User: I have a target and a small binder to discuss.
Target, flavodoxin from Ramlibacter (possibly one domain of it): MDSVLVVVYSMTGTSRLLAERLCSQQGWPMGLLTDRHPRRGPGGMLRCVLDSLLQRCPAVRYDGPPPEDFHTVILIAPIWVYRLAAPMRSFIAEHRDGLHRAAVMVTMGSGGALNAFQEVERRLHRAPVLTCAFKAADVLAGHSDALALDFAATLRGTPSGPWGPLRSEALHAAGH
Binder, the first reference: MPSLVAFIVKAADEKEAKQIIYDFLRKKGLEKLSFMYSNLGDNRYRVLFLSGDIDNYEAVPPNQ

Computed backbone of the complex, before any changes:
Amino acid sequence: MDSVLVVVYSMTGTSRLLAERLCSQQGWPMGLLTDRHPRRGPGGMLRCVLDSLLQRCPAVRYDGPPPEDFHTVILIAPIWVYRLAAPMRSFIAEHRDGLHRAAVMVTMGSGGALNAFQEVERRLHRAPVLTCAFKAADVLAGHSDALALDFAATLRGTPSGPWGPLRSEALHAAGH
Amino acid sequence: MPSLVAFIVKAADEKEAKQIIYDFLRKKGLEKLSFMYSNLGDNRYRVLFLSGDIDNYEAVPPNQ
């Protein structure tokens, strides 16, 4: 049996909402990563920008099961200025040796997911086994469930079920 | 309600697949949508994305 842990960082709640839905749906435990020093107001926003530009690893607090006890850890965080949110960078730096099999979900306003996925690979020193990006508006509107279900099925080695309308003949390939 | 839209990419390995997929997503502006890609085996990779208006999100003008 392959155990799964979800570790989430969220500043405005979007990534946490995604993680909570996923964990409730799949029956997976969740660990919560928070800033040791709160990010409030315009100064807090400036810290987010500076942490991304300078690739800082701020002080964090982790509340959850030890990641090393799980076969797979799913890292969920927002993107700040085209990079993974800095608190998750700190978590990766601290727990890298225990994250042998990692998957990534990011929430974003205007892109940057591909850069964030490359950042995770660099910091883990190995590729995540699965990566997925969610537009924040899709999460907040409740439109993210189909993609999240497909992510979970793919992580378990099982393709998800039928899709909505297909626009590409390439999808007629056997079983997909 | 948005729909999942999928494409299959043929590539010899994951490195080649990532190059094709990343170039495709960036060129069409699809990297700004919710998306995922995965290895299907047999040199095939699936790219999924959520499209609220499939005609607007196909990112290919009719005359191109």
């Amino acid at each position: 049996m392959d155990s799964v842990l979800v570790v989430v960082y969220s500043m405005t709640g979007t990534s946490r909402l995604l993680a909570e839905r996923l964990c409730s749906q799949q029956g997976w435990p969740m660990g919560l990563l928070t800033d040791r020093h709160p990010r409030r107001g315009p100064g807090g926003m400036l810290r987010c920008v500076l942490d991304s530009l300078l690739q800082r690893c701020p002080a964090v607090r982790y509340d959850g099961p030890p990641p090393e006890d799980f076969h797979t850890v799913i890292l969920i965080a927002p993107i700040w200025v085209y990079r993974l949110a800095a608190p998750m960078r700190s978590f990766i730096a601290e727990h890298r040796d225990g994250l042998h099999r990692a998957a990534v979900m990011v929430t974003m306003g205007s892109g940057g997911a591909l850069n964030a996925f490359q950042e995770v690979e660099r910091r883990l020193h190995r590729a995540p086994v699965l990566t997925c990006a969610f537009k924040a508006a899709d999460v907040l509107a409740g439109h993210s469930d189909a993609l999240a279900l497909d992510f979970a099925a793919t992580l378990r080695g099982t393709p998800s079920g039928p899709w909505g309308p297909l626009r590409s003949e390439a999808l007629h390939a056997a079983g997909h | 309600m948005p729909s999942l839209v999928a494409f299959i990419v043929k590539a010899a390995d994951e490195k080649e697949a990532k190059q094709i997929i990343y170039d495709f997503l960036r060129k069409k502006g699809l990297e700004k949508l919710s998306f995922m890609y995965s290895n299907l085996g047999d040199n095939r990779y699936r790219v999924l994305f959520l499209s609220g208006d499939i005609d607007n999100y196909e990112a290919v003008p009719p005359n191109q």
Where does the binder sit?

Expert: It covers two target helices, around Leu114 and Leu147, the strand between them (Leu130 to Lys135), and a loop region from Pro159 to His176. The binder's Phe35 and Met36 lie at the centre, against oily target residues, while its Lys18 and Arg46 form salt bridges with the target's Glu121 and Asp150. All structures and effects discussed here are computed by a prediction model, not measured, and may not reflect real binding.

User: I'd be much obliged if you could tell me whether Arg26Phe with Leu40Ser improves the affinity of this binder for the target.

Expert: Arg26, on the binder's helix, rests on the target's Leu114; Leu40 has no steady target contact. No, predicted affinity is steady, so the reference stays as it was. Phe26 still covers Leu114 and Ser40 still touches nothing steadily, which probably explains the small effect.

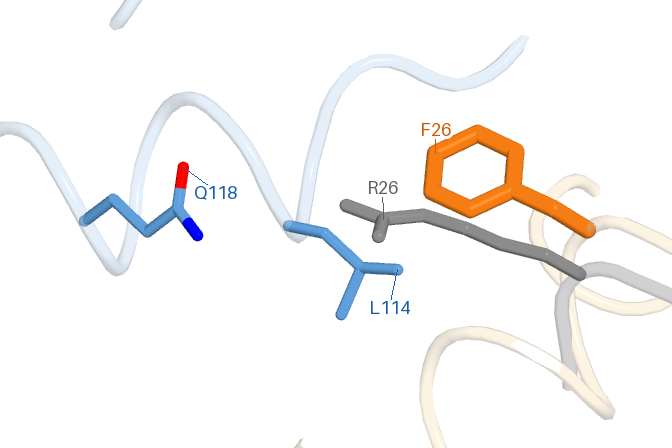
Close-up of Arg26Phe, with the old side chain gray, the new one orange and the target's Leu114 and Gln118 blue. Dashes in these pictures mark polar contacts in a single prediction; the text goes by what most predictions agree on, which may be fewer bonds.

User: Does Leu48Arg with Leu50Ala weaken binding?

Expert: Leu48, on the third strand, sits against the target's Leu147, Asp150 and Trp163, and Leu50 leans on Asp138. No, the design is predicted to bind better, and both edits carry forward into the reference. Arg48 keeps Leu147 and adds a salt bridge with Asp150, a likely source of the gain. Ala50 makes only slight contact with Leu147, and its own share can't be separated.

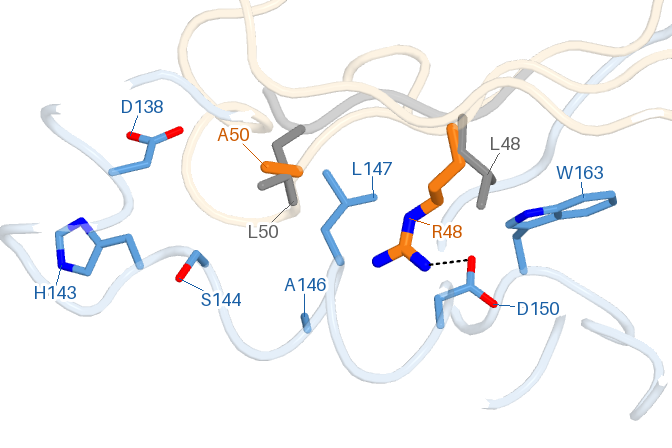
Close-up of Leu48Arg and Leu50Ala beside the target's Asp138, Leu147, Asp150 and Trp163.

User: I am working through a panel of designs and would really appreciate your view: does Lys18Glu, Leu25Met, Phe35Leu and Asn63His together make the binder stick better to the target?

Expert: Lys18 pairs with the target's Glu121, Leu25 covers Leu114, and Phe35 fills a pocket of Ala113, Leu114, Phe117 and Ala133; Asn63 touches nothing steadily. No, predicted binding is far worse, and the reference is unchanged. The model can't place this design reliably, so there are no new contacts to read. One likely problem is Glu18, which would bring a negative charge toward Glu121.

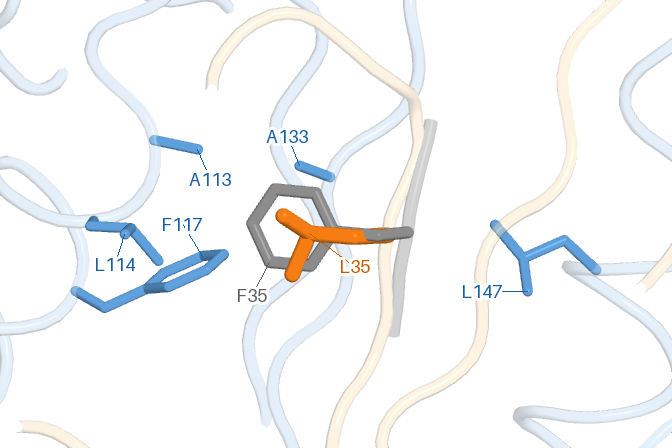
Close-up of Phe35Leu near the target's Ala113, Leu114, Phe117 and Ala133.

User: Is this binder improved by Ala6Gln and Met36Phe?

Expert: Ala6 only grazes the target's Ser168, while Met36 nestles among Leu130, Cys132, Asp150 and Phe151. It appears not; predicted binding worsens, and the reference stands. Phe36 actually touches more, adding Leu147 and Thr154, but the binder shifts and Tyr37 loses its backbone hydrogen bond with Thr131. Perhaps the bulkier ring fits less easily, though Gln6 may also contribute.

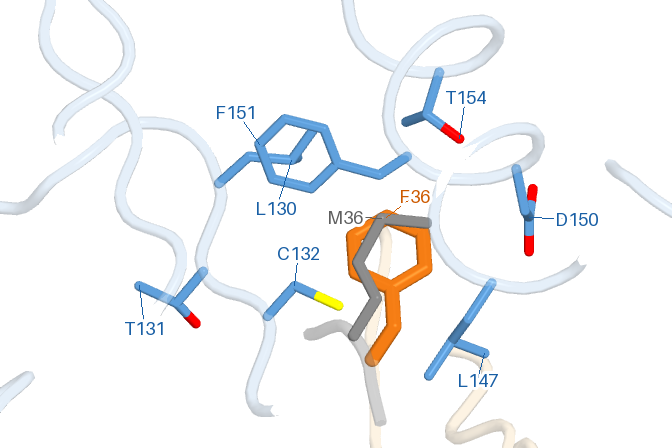
Close-up of Met36Phe among the target's Leu130, Cys132, Leu147, Asp150, Phe151 and Thr154.

User: If it isn't too much trouble, could you let me know whether Glu16His with Phe35Val is likely to hurt the interaction with the target?

Expert: Glu16 has no steady target contact; Phe35 fills the pocket described earlier and shares a backbone hydrogen bond with the target's Ala133. Yes, it likely hurts it, and by a large margin in the prediction, so the reference holds. Val35 keeps the backbone bond but loses the side-chain packing, probably because it is too small to fill the space. The salt bridge from Lys18 to Glu121 disappears too.

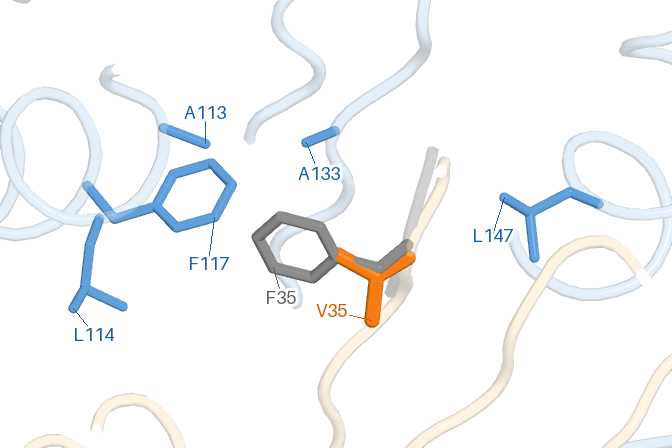
Close-up of Phe35Val near the target's Ala113, Leu114, Phe117 and Ala133.

User: Would Val5Glu, Ile8Lys and Tyr57Phe improve the affinity of the reference?

Expert: Val5 rests on the target's Leu166, Ile8 skims Ser168, and Tyr57 has no steady contact. Yes, predicted affinity improves, and all three edits join the reference. Their own new contacts are slight: Glu5 with His172 and Phe57 with Trp163. The binder moves, however, and its Leu40, Arg44 and Asn56 now gather around Trp163, which may account for the gain. No single edit can be credited.

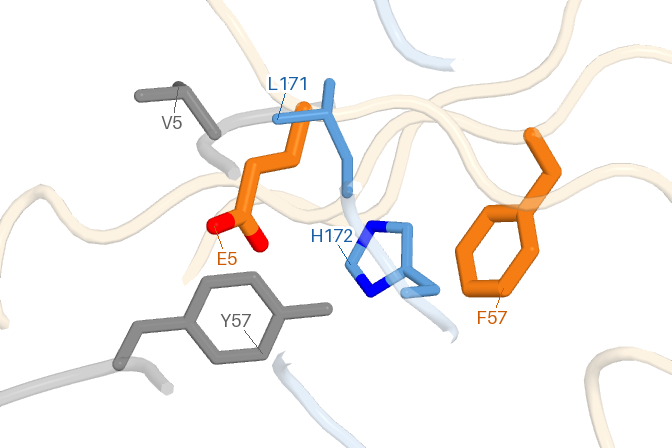
Close-up of Val5Glu and Tyr57Phe near the target's Leu171 and His172, with the old binder laid onto the new pose.

User: Does Glu5Gln with Tyr37Ser weaken binding?

Expert: Glu5 brushes the target's His172, and Tyr37 joins Thr131 through a backbone hydrogen bond. Yes, it does, with a large predicted loss, so the reference is kept. Ser37 retains that bond and even gains hydrogen bonds to Thr131, while Gln5 grazes Arg167 instead. Leu40 loses Trp163, but the contacts don't really explain so large a drop.

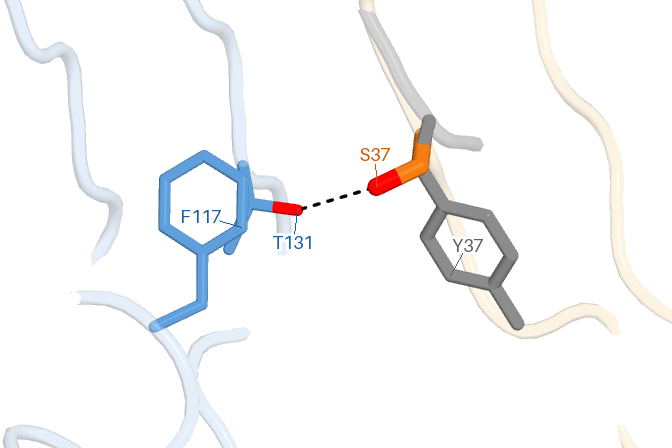
Close-up of Tyr37Ser beside the target's Phe117 and Thr131.

User: What about Glu5Lys, Lys15Tyr and Tyr37Asn: do they make the binder stick better?

Expert: Glu5 and Tyr37 have the contacts just described, and Lys15 has none that is steady. No, these edits are predicted to make binding much worse, and the reference remains. Lys5 loses the slight touch on His172, Tyr15 gains nothing, and Asn37 keeps the backbone bond with Thr131. The contacts leave the size of the loss unexplained.

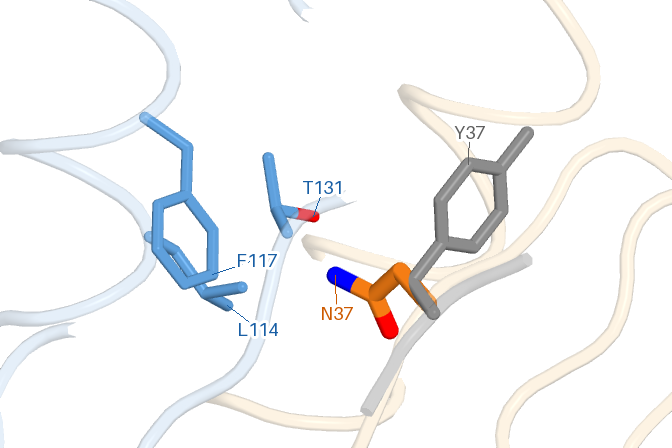
Close-up of Tyr37Asn beside the target's Leu114, Phe117 and Thr131.

User: Is the reference improved by Arg26His, Lys28Ser, Tyr37Thr and Glu58Ile?

Expert: Arg26 now covers the target's Leu114 and hydrogen-bonds to Gln118; Tyr37 has its backbone bond with Thr131; Lys28 and Glu58 touch nothing steadily. It appears not; predicted binding worsens greatly, and nothing carries forward. Thr37 keeps its bond and adds another to Thr131, but His26 loses both of its partners. That lost contact is a plausible contributor, though four edits came together.

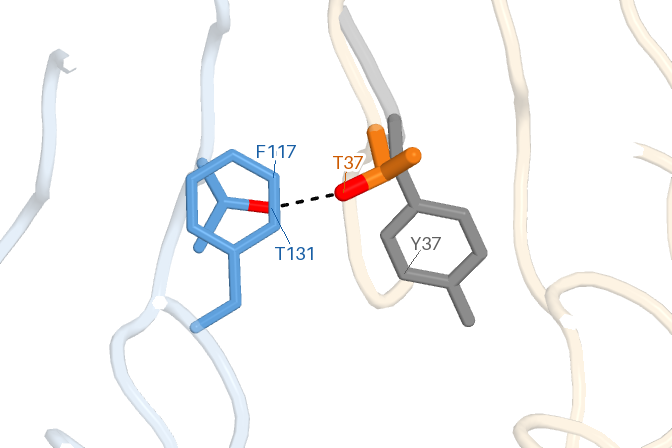
Close-up of Tyr37Thr beside the target's Phe117 and Thr131.

User: Could Arg48Tyr with Phe57Tyr hurt the interaction?

Expert: Arg48 lies against the target's Leu147 and Asp150, and Phe57 grazes Trp163. Yes, it likely does, with a large predicted loss; the reference is unchanged. Tyr48 still reaches both residues, and Tyr57 grazes Arg167 instead. The likely cost is the positive charge next to Asp150, which tyrosine cannot supply.

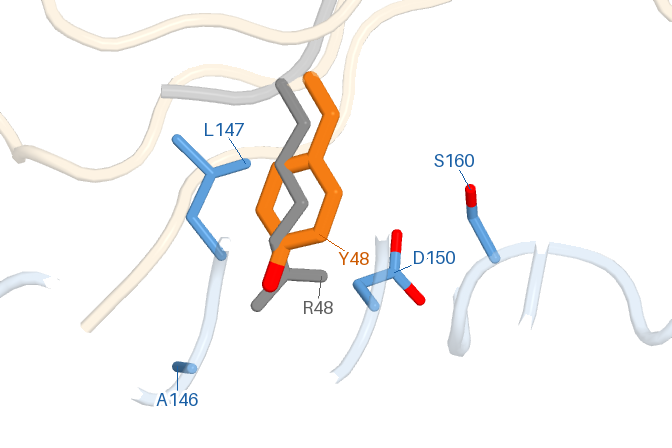
Close-up of Arg48Tyr beside the target's Leu147, Asp150 and Ser160.

User: I'd be glad to know whether Glu5Met, Tyr37Gln, Arg46Glu and Ala50Gln improve affinity.

Expert: Glu5 brushes the target's His172, Tyr37 bonds with Thr131 through the backbone, Arg46 lightly touches the loop from Ser160 to Trp163, and Ala50 barely meets Asp138, His143 and Leu147. No, predicted affinity drops, so the reference stays. Gln50 gains hydrogen bonds to Asp138 and to the backbone of His143, yet Glu46 loses the loop and Leu40 loses Trp163. Those losses may outweigh the new bonds, but the edits can't be separated.

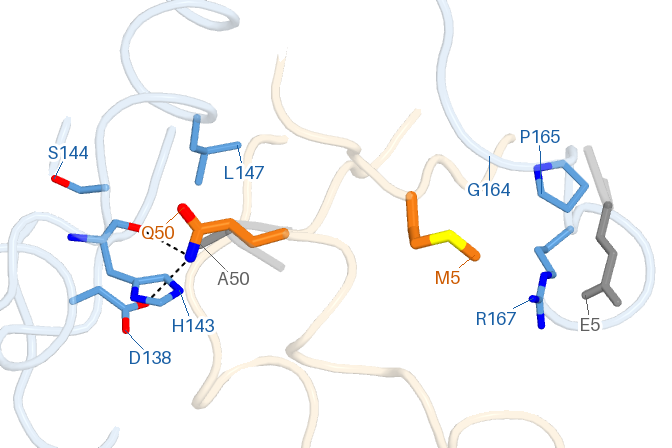
Close-up of Ala50Gln and Glu5Met near the target's Asp138, His143, Leu147 and Arg167.

User: Does the combination Phe7Met, Glu31Pro, Arg48His and Ala50Leu weaken binding?

Expert: Phe7 stacks up against the target's His172, Glu31 against Leu114, and Arg48 against Leu147 and Asp150; Ala50 has only slight contacts. Yes, the predicted loss is large, and the reference holds. Met7 loses its contact, Pro31 only skims Met108, Ser110 and Gly111, and His48 keeps Asp150 but not Leu147. Leu50 does settle on Leu147. Overall, the lost packing probably costs more than it returns.

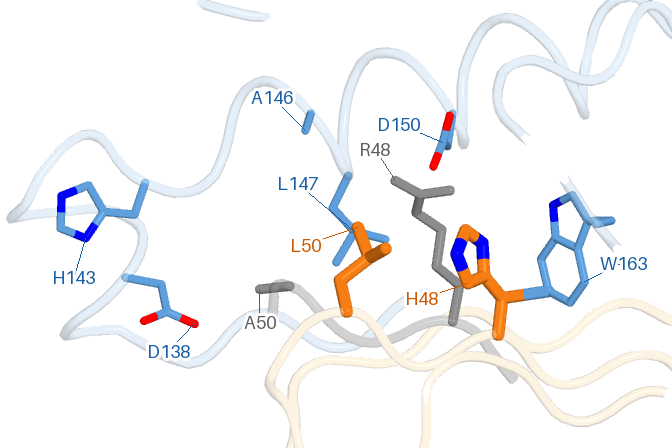
Close-up of Arg48His and Ala50Leu near the target's Asp138, Leu147, Asp150 and Trp163.

User: Would Lys18Trp with Ser34Gln make the binder hold on better?

Expert: Lys18 pairs with the target's Glu121. Ser34 touches Phe134 and hydrogen-bonds to Asp138 and to the backbone of Lys135. No, binding is predicted to become much worse, and neither edit is kept. Trp18 spreads over Leu114, Phe117 and Gln118, while Gln34 keeps the Lys135 bond but exchanges Asp138 for Ser144. The lost charge pair with Glu121 is a likely part of the cost.

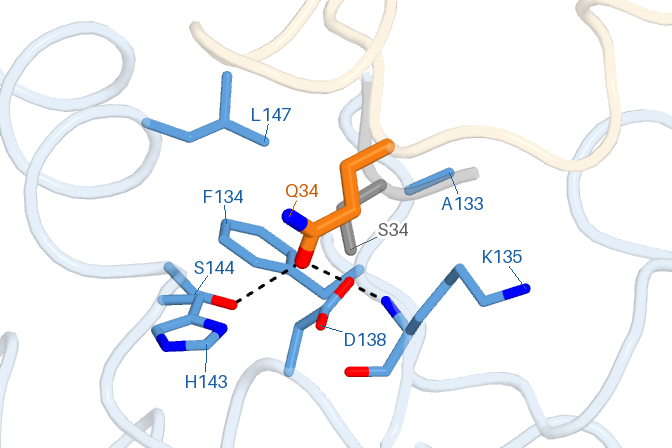
Close-up of Ser34Gln near the target's Phe134, Lys135, Asp138 and Ser144.

User: Is the reference improved by Glu5Leu, Phe7Thr, Lys28Ser and Arg46Val?

Expert: Glu5 brushes the target's His172, Phe7 covers it, Arg46 lightly touches Ser160 to Trp163, and Lys28 is free of steady contact. It appears not; predicted binding worsens, and the reference remains. Leu5 grazes Leu166, Thr7 moves to Leu171, and Val46 rests on Trp163 alone. Thr7 offers less oily surface than phenylalanine, which may matter, but the loss has no single clear source.

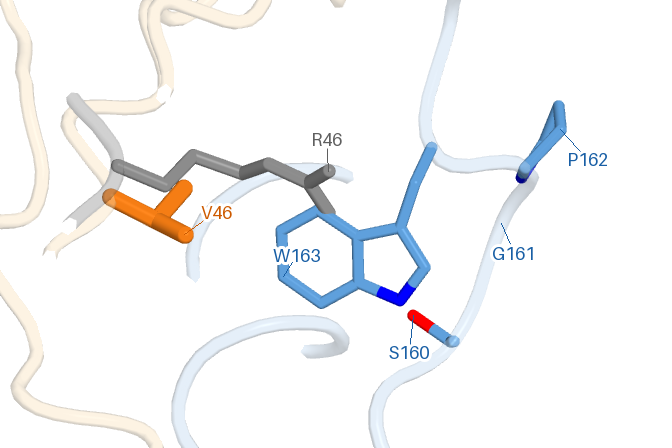
Close-up of Arg46Val beside the target's Ser160, Gly161, Pro162 and Trp163.

User: Are Ser3Lys, Lys28Arg, Glu31Asp and Glu58Leu likely to hurt the interaction?

Expert: Ser3 grazes the target's Pro165 and Glu31 covers Leu114; Lys28 and Glu58 have no steady contact. No, the interaction probably stays the same, and the reference isn't replaced. Asp31 still covers Leu114. Lys3 loses its slight touch, while Arg28 and Leu58 gain slight ones with His176 and Trp163. Such small changes fit a steady prediction.

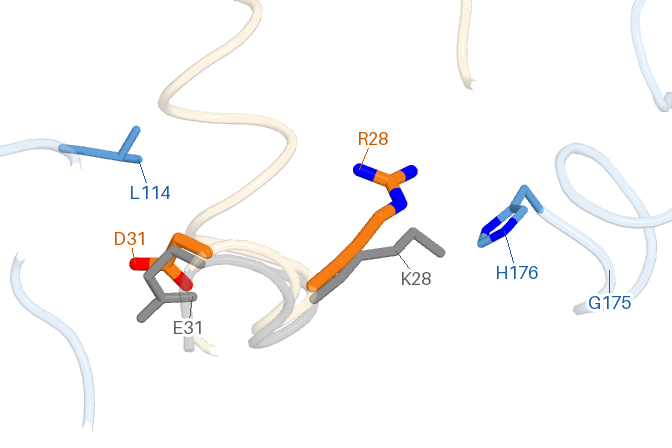
Close-up of Glu31Asp and Lys28Arg near the target's Leu114 and His176.

User: Please tell me whether Leu4Ile, Phe7Tyr, Arg26Lys and Glu31Asp improve affinity.

Expert: Leu4 barely meets the target's Gly164, Phe7 covers His172, Arg26 covers Leu114 and bonds to Gln118, and Glu31 also covers Leu114. Yes, predicted affinity improves, and all four edits enter the reference. Ile4 now rests on Pro162 and Tyr7 on Arg167 and Leu171, while Lys26 and Asp31 keep Leu114. Ala6 and Lys8 also reach Leu166. This closer contact along the first strand is the likely reason, shared among the edits.

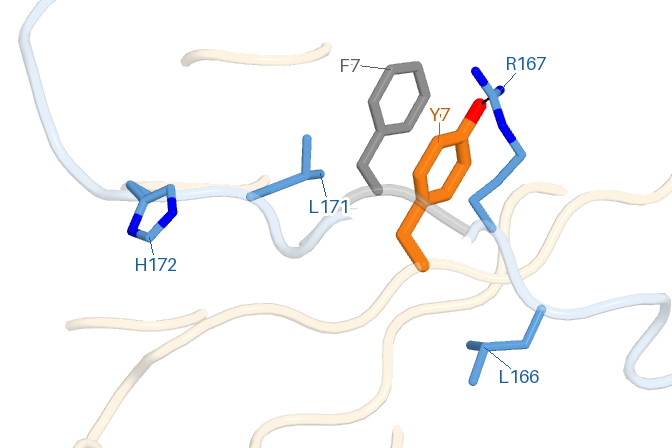
Close-up of Phe7Tyr near the target's Arg167, Leu171 and His172.

User: Does Lys8Glu with Leu40Met and Glu58Asp weaken binding?

Expert: Lys8 lies along the target's Leu166 and Ala170 and has a backbone bond with Leu171; Leu40 covers Pro159 and Trp163; Glu58 grazes Trp163. Yes, predicted binding is weaker, so the reference is kept. Glu8 shifts to Ser168 and bonds through its backbone with Glu169 and Leu171, while Met40 and Asp58 lose their contacts. An acid near Glu169 is probably less welcome than lysine, though the other losses may count too.

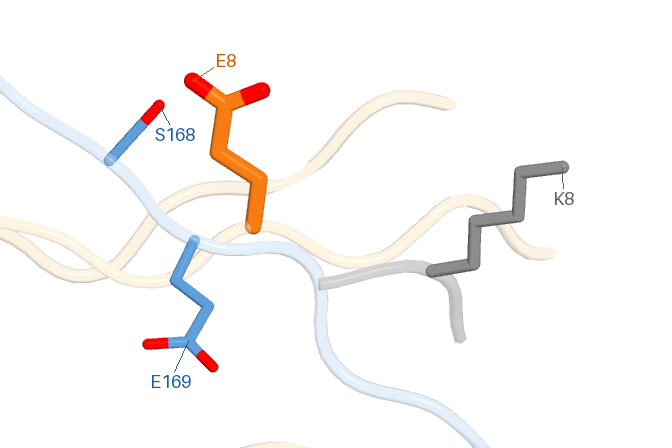
Close-up of Lys8Glu near the target's Ser168 and Glu169, with the old binder laid onto the new pose.

User: And do Val9Ala, Ile20Val, Arg48Pro and Phe49Ala make it stick better?

Expert: Val9 rests on the target's Leu171, and Ile20 on Leu171, His172 and Ala173. Arg48 has its salt bridge with Asp150 and bonds to the backbone of Ser160; Phe49 grazes Leu147. No, predicted binding becomes far worse, and the reference is unchanged. Val20 keeps its contacts, Ala9 barely reaches Leu171, Ala49 reaches nothing, and Pro48 only skims Leu147 and Asp150. Proline cannot replace arginine's charge, a likely major loss.

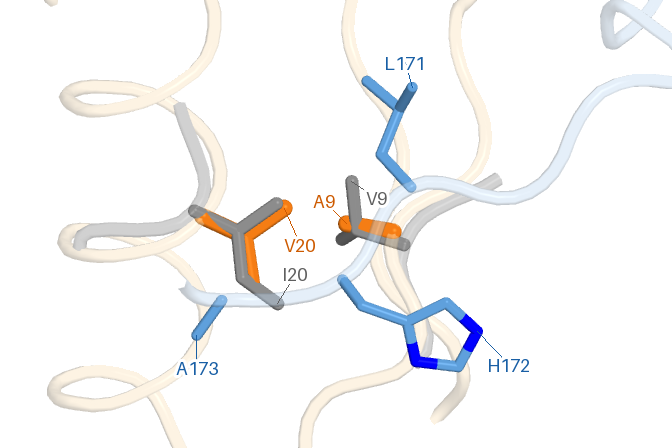
Close-up of Ile20Val and Val9Ala near the target's Leu171, His172 and Ala173.

User: Is the binder improved by Lys26Arg, Asp31Ile, Met36Arg and Arg48Asp?

Expert: Lys26 and Asp31 cover the target's Leu114, Met36 sits among Leu130, Cys132, Asp150 and Phe151, and Arg48 pairs with Asp150. It appears not; predicted binding is far worse, and the reference stands. The model gives no trustworthy placement, so new contacts can't be described. Asp48 would set a negative charge against Asp150, a likely source of trouble.

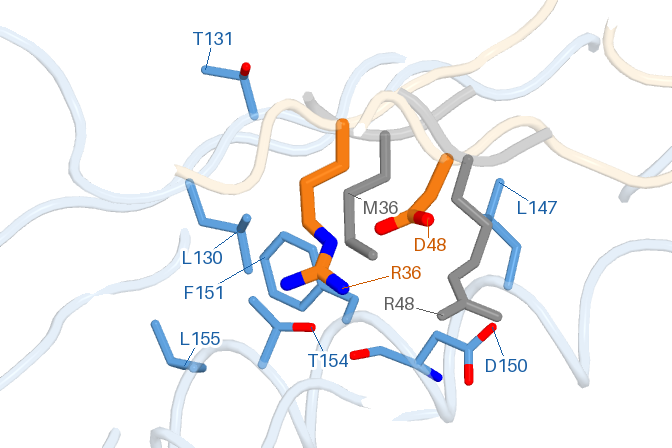
Close-up of Met36Arg and Arg48Asp near the target's Leu130, Asp150, Phe151 and Thr154, laid onto the earlier design's pose.

User: Which design is the overall best, then?

Expert: It is the reference as it now stands, predicted to bind far better than the starting binder. It carries Leu4Ile, Val5Glu, Phe7Tyr, Ile8Lys, Arg26Lys, Glu31Asp, Leu48Arg, Leu50Ala and Tyr57Phe.
Final binder: MPSIEAYKVKAADEKEAKQIIYDFLKKKGLDKLSFMYSNLGDNRYRVRFASGDIDNFEAVPPNQ

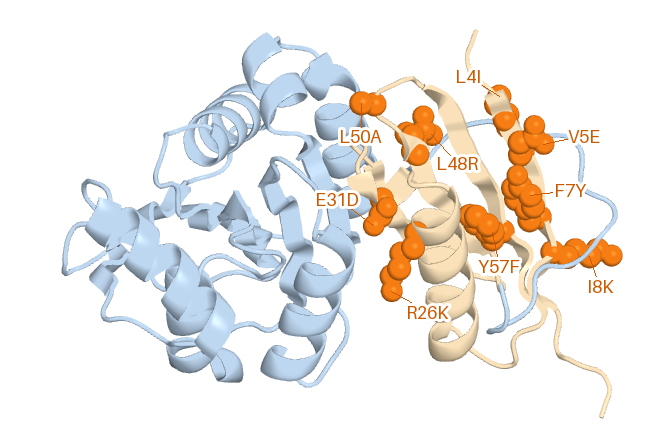
The whole final complex, with the target pale blue, the binder pale orange and the side chains that differ from the start shown as orange spheres.

User: What does this target want from a binder?

Expert: The predictions favor an oily centre framed by well-placed charges. Position 35 should hold a large aromatic: Phe35 fills the pocket around the target's Leu114 and Phe117, and the designs with leucine or valine there fare far worse. Position 36 suits methionine; phenylalanine and arginine both appear in losing designs.

Around that centre, position 48 favors arginine, facing the target's Asp150. Tyrosine, histidine, proline and aspartate there all come with large losses, though always alongside other edits. Lysine at 18 suits Glu121, and both glutamate and tryptophan appear there in much weaker designs. Arg46 suits the loop from Ser160 to Pro162 better than glutamate or valine seems to.

Along the first strand, tyrosine at 7 and lysine at 8 belong to the best design, beside the target's Leu166 to Leu171. Methionine or threonine at 7, and glutamate at 8, come with losses. Keep Tyr37 as well: serine, asparagine, threonine and glutamine all appear in weaker designs, for reasons the contacts don't show. Near Leu114, positions 26 and 31 are more forgiving, accepting lysine and aspartate.

Above all, avoid acids facing the target's Asp150 or Glu121, and small side chains in the Phe35 pocket. Most edits were tested in groups, so these are leanings, not proven rules for each position.